The binder covers a patch of mostly β-strand surface on elongation factor P from the Telluria group, where tyrosines and a methionine lie among polar and acidic residues.

Target sequence: MKFAKEIRVGNIIMVEDKPFIVLRSDVNGSSRTGFTYKWKMKNLLTGSPLENVFRGDDKFDVVVLDKKPVTYSYFADPLFVFMDEEYNQFEIEEENMGEAVNYLKDGMECEAVFYDGKAISVELPTTIARQIVYSEPAVKGNTSGNVTKEAKLENAIEGRNFSIQVPLFVSQDDVVEIDTRTHEFKKVVRG

Starting design, a helical 64-residue minibinder: SEREEMRRQGELIVRYMRREAKEGKLNRKVLELFYMFSKKMMKKGFEKEMREAYELAKELLRQL

Folding the sequences together gives this model.
Amino acid sequence: MKFAKEIRVGNIIMVEDKPFIVLRSDVNGSSRTGFTYKWKMKNLLTGSPLENVFRGDDKFDVVVLDKKPVTYSYFADPLFVFMDEEYNQFEIEEENMGEAVNYLKDGMECEAVFYDGKAISVELPTTIARQIVYSEPAVKGNTSGNVTKEAKLENAIEGRNFSIQVPLFVSQDDVVEIDTRTHEFKKVVRG
Amino acid sequence: SEREEMRRQGELIVRYMRREAKEGKLNRKVLELFYMFSKKMMKKGFEKEMREAYELAKELLRQL
Repeated sequence: MKFAKEIRVGNIIMVEDKPFIVLRSDVNGSSRTGFTYKWKMKNLLTGSPLENVFRGDDKFDVVVLDKKPVTYSYFADPLFVFMDEEYNQFEIEEENMGEAVNYLKDGMECEAVFYDGKAISVELPTTIARQIVYSEPAVKGNTSGNVTKEAKLENAIEGRNFSIQVPLFVSQDDVVEIDTRTHEFKKVVRG
Repeated sequence: SEREEMRRQGELIVRYMRREAKEGKLNRKVLELFYMFSKKMMKKGFEKEMREAYELAKELLRQL
């Protein structure tokens, strides 16, 4: 258990026997009057928000979620199938995949996040490399400050090629690095 | 039932591998996963359900 004053954004705590991740913490007060902590939180199982105010001496059970390396293997609608290093299968429903579906590639490595023995989500690497399968032509008729264009990334599932903005010099078949949190182009990858 | 589910999974895996082979998109890592998974499940008593997936994955890996 930890005191509220020891809990930081990104920590996971139990509230009414449910796991919540702390998304934002606002601290008010002083050493003389005592500190209060206003937390914006999200239920990890349902996505529901919760906002509460606590004193620094309030105690909480901190949850450490288990994470395991897994490899994406295939989609069995509506389940995304992953396997761990021991070849155990884990299935994650599409509704729980979040934005990870935008970056799927057969055989990609990621981390499965477990709560109470159940895989509840996956975390992608922050930076990945993907081939451009379509890139808009650089259109000369629109020159007034357009420095980027639409490009589509390879994806394991036909028809799910995610679009990002890339510099005009990026071409189809280039391999680019992308930040999976911001969906932003980082650079063209060269051997 | 668990046996019916294993049969369904074996069929899906075979269909997936045949499609990817036809399109020239075979992935060695995924084939290795299918090979090891099917082998593991055969040892657990699902030989009939997984035999085709096992043999196909094995053959495709040999070709790569």

Every structure here is a computed model, and each reported gain, loss or tie is likewise an estimate. Each variant makes one change to the binder and is compared with the working design, the best so far.

## Variant 1

Problem: Leu33, in helix 2, packs against target Thr71, Met83 and Tyr87. What does Leu33Glu do?

Solution: It ranks lower, with no reliable pose. A charge probably suits this largely nonpolar patch poorly.

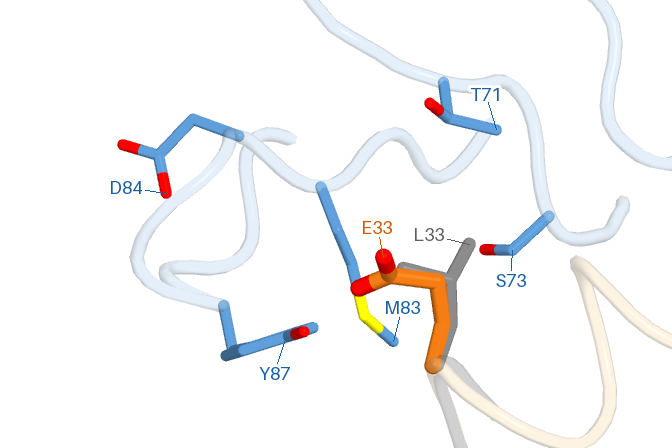
Leu33Glu overlaid on the earlier pose, with the old side chain gray, the new one orange, and target residues including Thr71, Met83 and Tyr87 blue. Here and below, any dashes link polar atoms that lie close in one sampled model; the text follows the consensus of the predictions, so the two can differ.

## Variant 2

Problem: Gln9, in helix 1, hydrogen-bonds to target Gln89. How does Gln9Met fare?

Solution: Predicted affinity decreases, and the binder's placement becomes uncertain. Methionine is similar in size but presumably cannot replace the amide's bond.

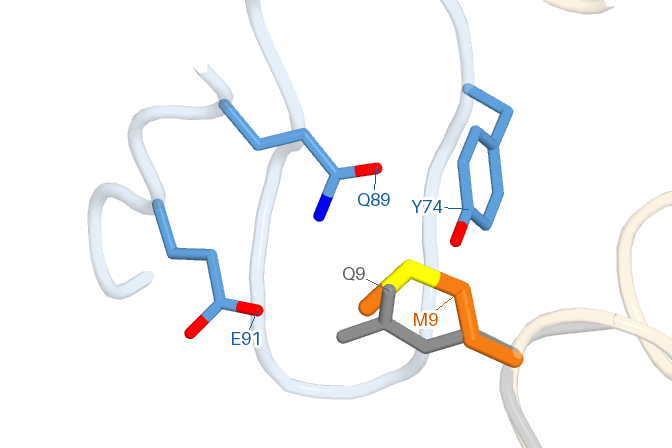
Gln9Met overlaid on the earlier pose, near target Tyr74, Gln89 and Glu91.

## Variant 3

Problem: Lys29, in helix 2, lies against target Thr71 and Gly107, hydrogen-bonds to the Gly107 backbone and forms a salt bridge with Glu109. What follows from Lys29Ser?

Solution: A predicted loss, without a dependable pose. Serine likely lacks the reach and charge for these contacts.

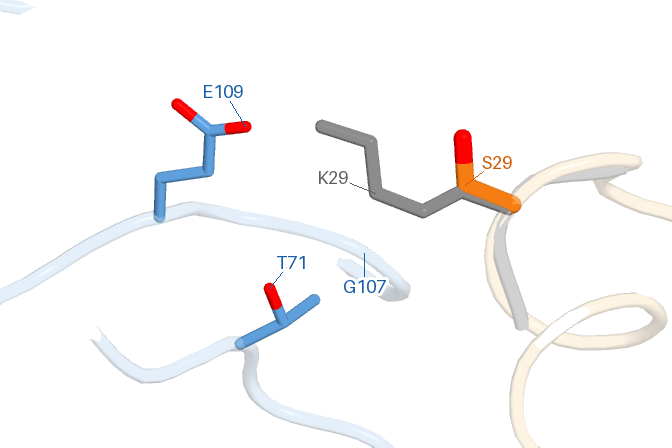
Lys29Ser overlaid on the earlier pose, near target Thr71, Gly107 and Glu109.

## Variant 4

Problem: Phe37, in helix 2, rests on target Met83 and Gln89. What does Phe37Tyr do?

Solution: It comes out ahead in the prediction and joins the working design. Tyrosine keeps the same partners. Its hydroxyl may suit the partly polar surroundings, though no new hydrogen bond appears.

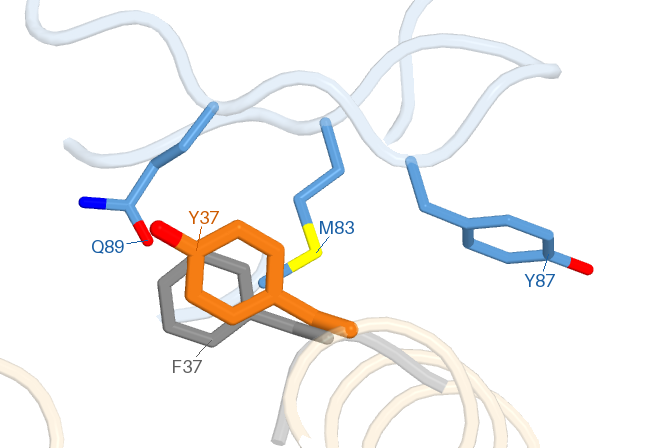
Phe37Tyr beside target Met83, Tyr87 and Gln89.

## Variant 5

Problem: Lys39, in helix 2, has no consistent target contact. How does Lys39Leu fare?

Solution: It ranks far lower, and no trustworthy pose emerges. The contacts do not explain why.

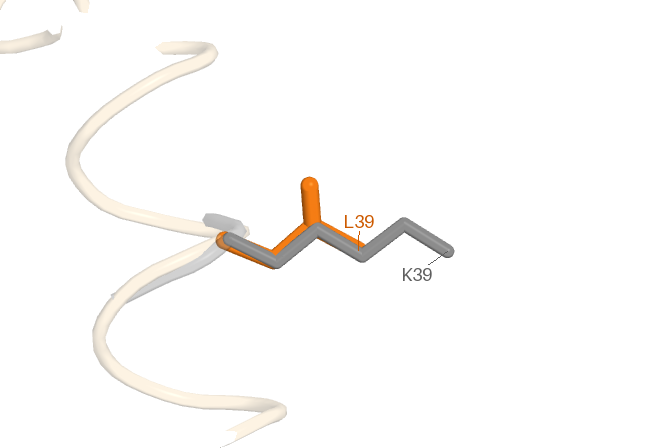
Lys39Leu overlaid on the earlier pose, with no target residue close enough to draw.

## Variant 6

Problem: Leu12, in helix 1, only grazes target Tyr74 and Ala76. What follows from Leu12Asp?

Solution: Predicted affinity decreases sharply, and the pose is unresolved. Aspartate may be costly beside these nonpolar groups, and it also favors helices less than leucine.

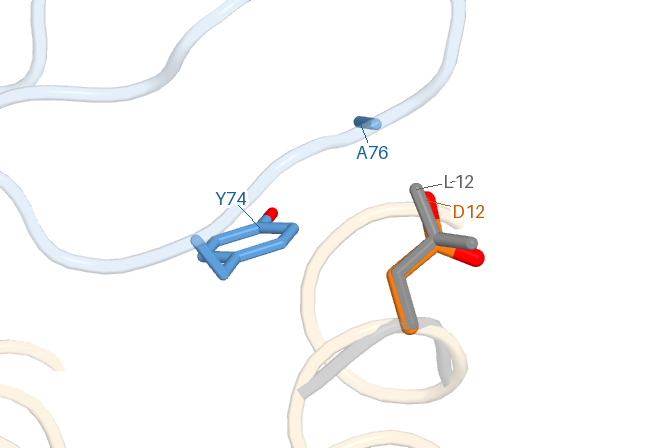
Leu12Asp overlaid on the earlier pose, near target Tyr74 and Ala76.

## Variant 7

Problem: Tyr16, in helix 1, packs against target Tyr74 and hydrogen-bonds to Asp106. What does Tyr16Ile do?

Solution: The predicted loss is large, with no convincing placement. Isoleucine has neither ring nor hydroxyl, so both interactions probably suffer.

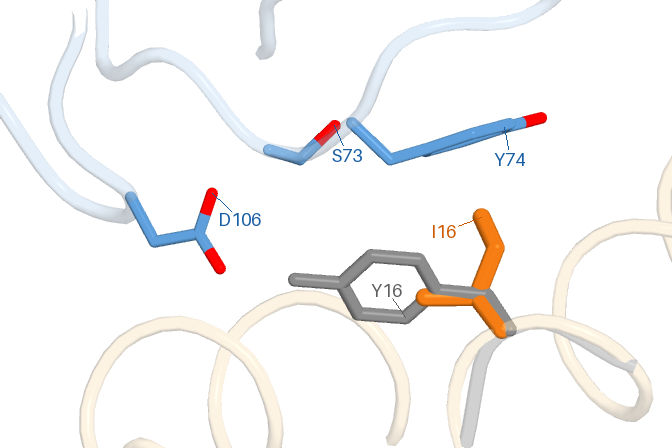
Tyr16Ile overlaid on the earlier pose, near target Ser73, Tyr74 and Asp106.

## Variant 8

Problem: Glu23, in helix 1, makes no lasting target contact. How does Glu23Arg fare?

Solution: It comes out far behind in the prediction, its pose uncertain. The charge reversal might disturb the binder itself, but the contacts offer no explanation.

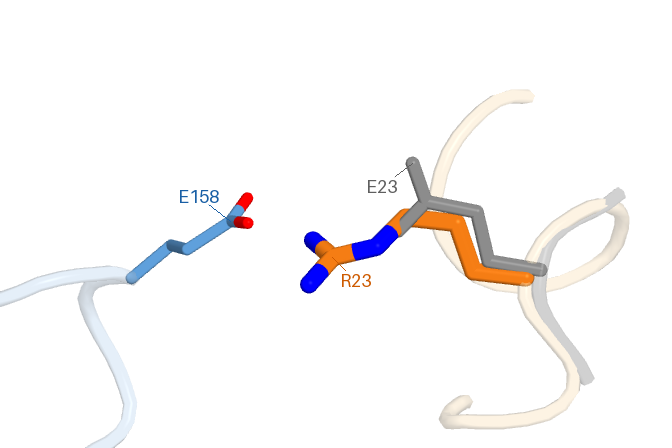
Glu23Arg overlaid on the earlier pose, near target Glu158.

## Variant 9

Problem: Phe34, in helix 2, lies against target Ser73, Tyr74 and Met83. What follows from Phe34Asn?

Solution: A large predicted gain, so the working design now carries Asn34 along with Tyr37. Asparagine hydrogen-bonds to Ser73. Elsewhere, binder Leu12 gains packing on target Ala76, and binder Lys40 on target Tyr87. A smaller residue with a polar partner may let both helices settle more snugly.

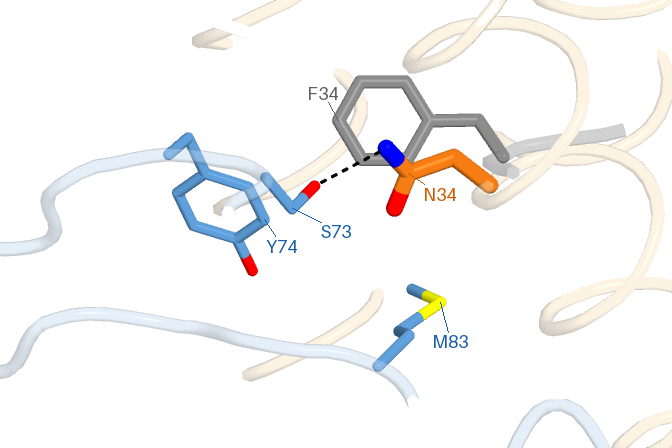
Phe34Asn beside target Ser73, Tyr74 and Met83.

## Variant 10

Problem: Met41, in helix 2, has no regular target contact. What does Met41Gln do?

Solution: The variant ranks lower. Glutamine finds no steady partner either, so the contacts leave this unexplained.

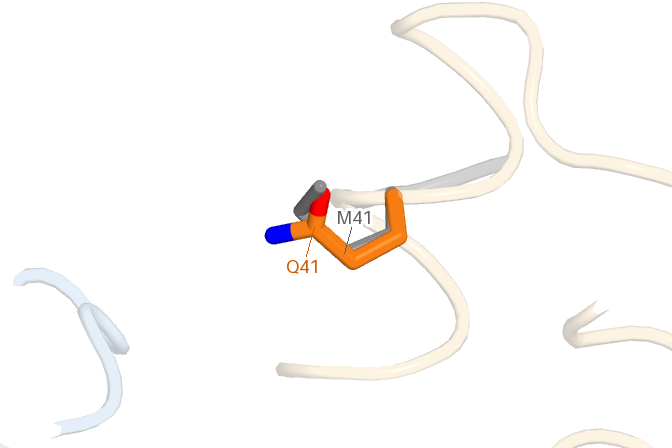
Met41Gln, with no target residue close enough to draw.

## Variant 11

Problem: Leu33 still sits against target Thr71, Met83 and Tyr87. How does Leu33Phe fare?

Solution: Predicted affinity decreases steeply, with no reliable pose. Since both glutamate and phenylalanine lose here, the site seems to need leucine's shape as well as its nonpolar character.

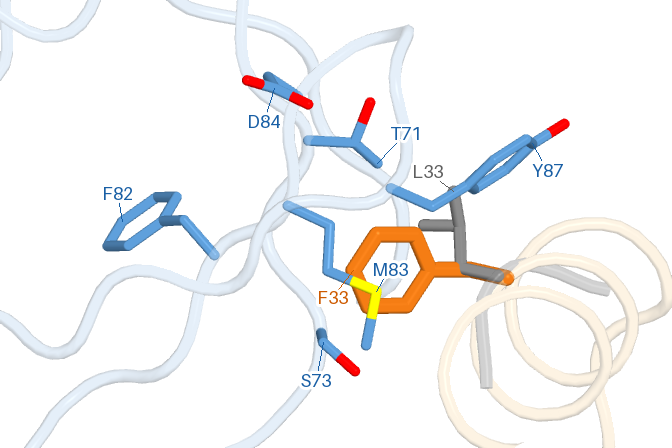
Leu33Phe overlaid on the earlier pose, near target residues including Thr71, Met83 and Tyr87.

## Variant 12

Problem: Lys40, in helix 2, hydrogen-bonds to target Asn88 and the backbones of Glu86 and Tyr87, and packs along Tyr87. What follows from Lys40Arg?

Solution: It ranks much lower. Arginine keeps the bonds to Asn88 and the Tyr87 backbone but loses the Glu86 bond and the packing. Its broad, flat tip probably fits less well than lysine's compact one.

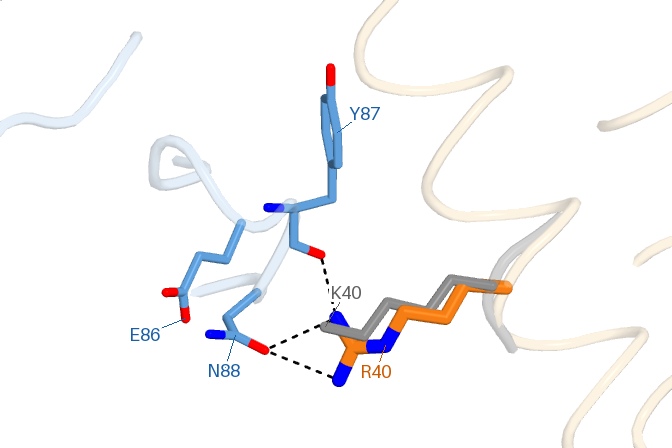
Lys40Arg beside target Glu86, Tyr87 and Asn88.

## Variant 13

Problem: Ile13, in helix 1, packs against target Tyr74. What does Ile13Thr do?

Solution: It comes out behind in the prediction. Threonine hydrogen-bonds to Tyr74, but binder Leu12 stops packing on that ring. The bond apparently cannot repay the lost nonpolar contact.

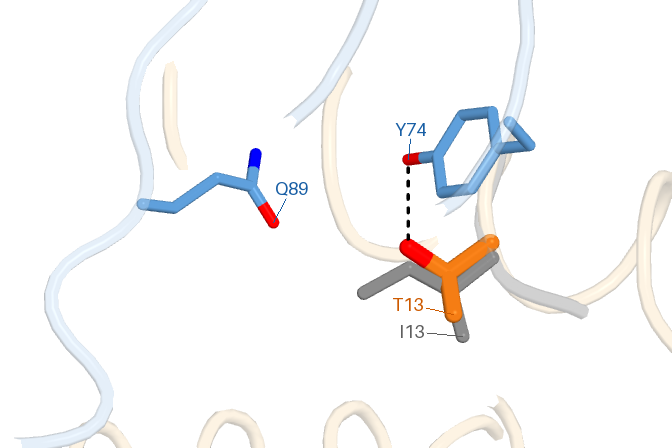
Ile13Thr beside target Tyr74 and Gln89.

## Variant 14

Problem: Glu59, in helix 3, has no steady target contact. How does Glu59Lys fare?

Solution: Predicted affinity is essentially unchanged, and the working design keeps Glu59. Lysine also stays clear of the target, which may be why the charge matters little.

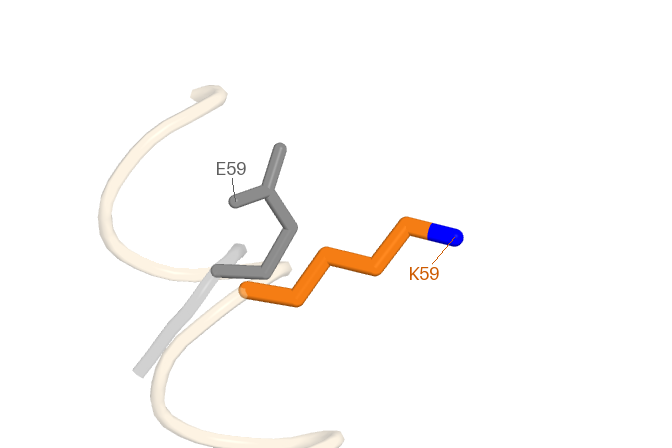
Glu59Lys, with no target residue close enough to draw.

## Variant 15

Problem: Ile13 remains against target Tyr74. What follows from Ile13Trp?

Solution: The result is a large predicted loss. Tryptophan still packs on Tyr74, but binder Leu12 loses its packing on target Tyr74 and Ala76, as does binder Lys40 on target Tyr87. The bulky ring may prop the binder away; with the threonine result, this suggests a medium-sized nonpolar residue fits best.

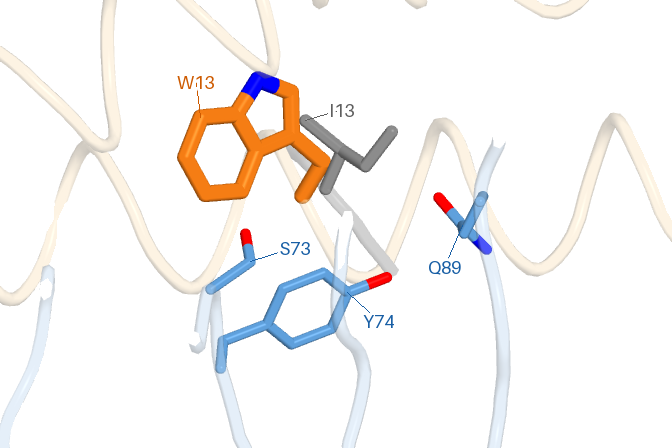
Ile13Trp beside target Ser73, Tyr74 and Gln89.

## Variant 16

Problem: Lys40 engages target Glu86, Tyr87 and Asn88. What does Lys40Ser do?

Solution: It falls far behind in the prediction. Serine holds no steady contact and is probably too short. Given arginine's loss too, both reach and tip shape seem to matter.

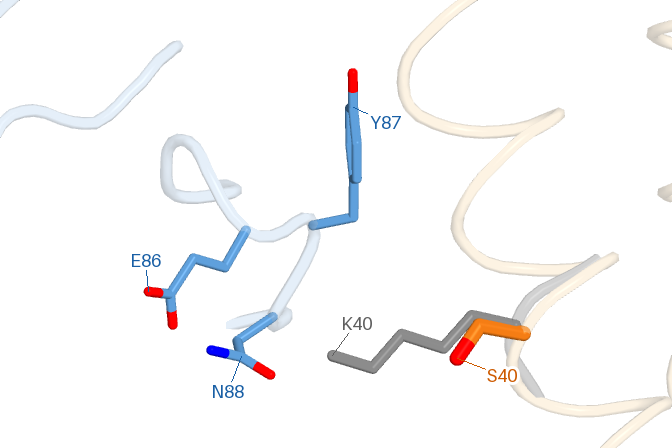
Lys40Ser beside target Glu86, Tyr87 and Asn88.

## Variant 17

Problem: Val30, in helix 2, rests on target Ser73 and Asp106. How does Val30Lys fare?

Solution: It ranks far lower, and the binder adopts a different pose. There, lysine hydrogen-bonds to the backbone of target Gln89, and packs and forms a salt bridge with Glu91. The original site likely lacks room for it, and the new contacts appear not to compensate.

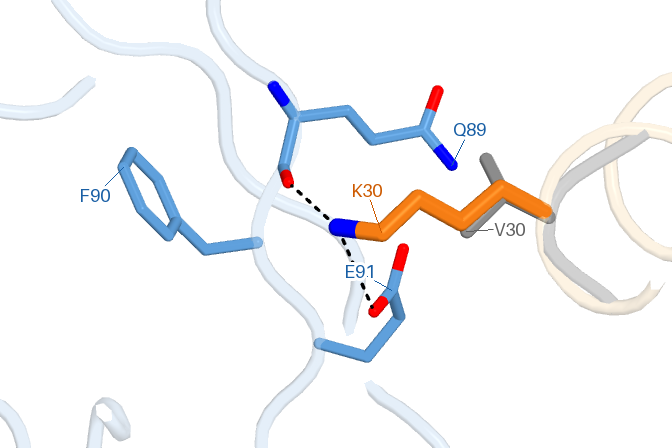
Val30Lys near target Gln89, Phe90 and Glu91, with the old binder overlaid on the new pose.

## Variant 18

Problem: Asn34 hydrogen-bonds to target Ser73. What follows from Asn34Ala?

Solution: Predicted affinity decreases greatly, and no dependable pose remains. Simply removing phenylalanine's bulk therefore seems insufficient; asparagine's hydrogen bond probably contributes.

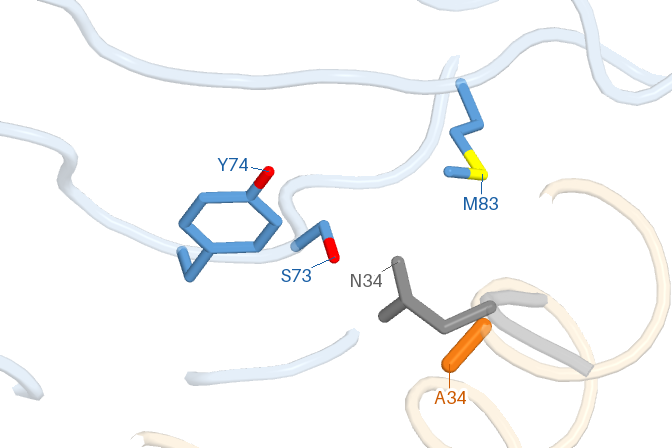
Asn34Ala overlaid on the earlier pose, near target Ser73, Tyr74 and Met83.

## What the predictions favor

The best design carries Phe37Tyr and Phe34Asn. It ranks far higher than the starting design, and its interface is predicted with confidence.

Final sequence: SEREEMRRQGELIVRYMRREAKEGKLNRKVLELNYMYSKKMMKKGFEKEMREAYELAKELLRQL

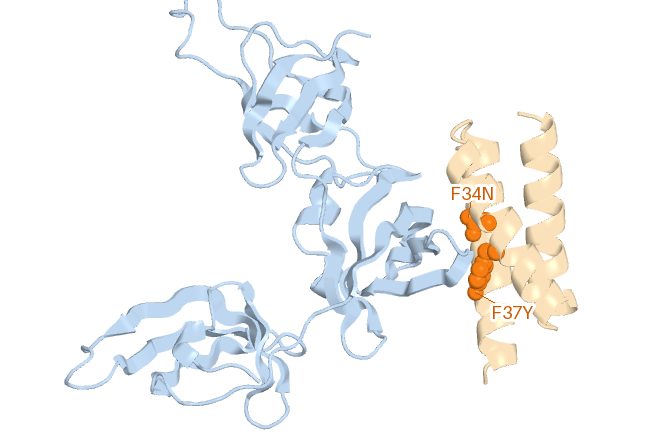
The whole final complex, with the target pale blue, the binder pale orange and the side chains that differ from the start as orange spheres.

On helix 1, the predictions favor medium-sized nonpolar residues, Leu12 and Ile13, against target Tyr74, with Tyr16 spanning target Tyr74 and Asp106. Binder Gln9 is preferred over methionine.

On helix 2, they favor compact Val30 by target Ser73 and Asp106, Leu33 among target Thr71, Met83 and Tyr87, and Tyr37's ring over target Met83 and Gln89. Polar contacts come from binder Asn34 at target Ser73, Lys29 at target Gly107 and Glu109, and Lys40 at target Glu86, Tyr87 and Asn88.

The models argue against charge at binder positions 12, 30 and 33, large rings at 13, 33 and 34, shortening Lys29 or Lys40, and arginine at 40. Even positions without steady target contacts call for care, since changes at 23, 39 and 41 all bring predicted losses.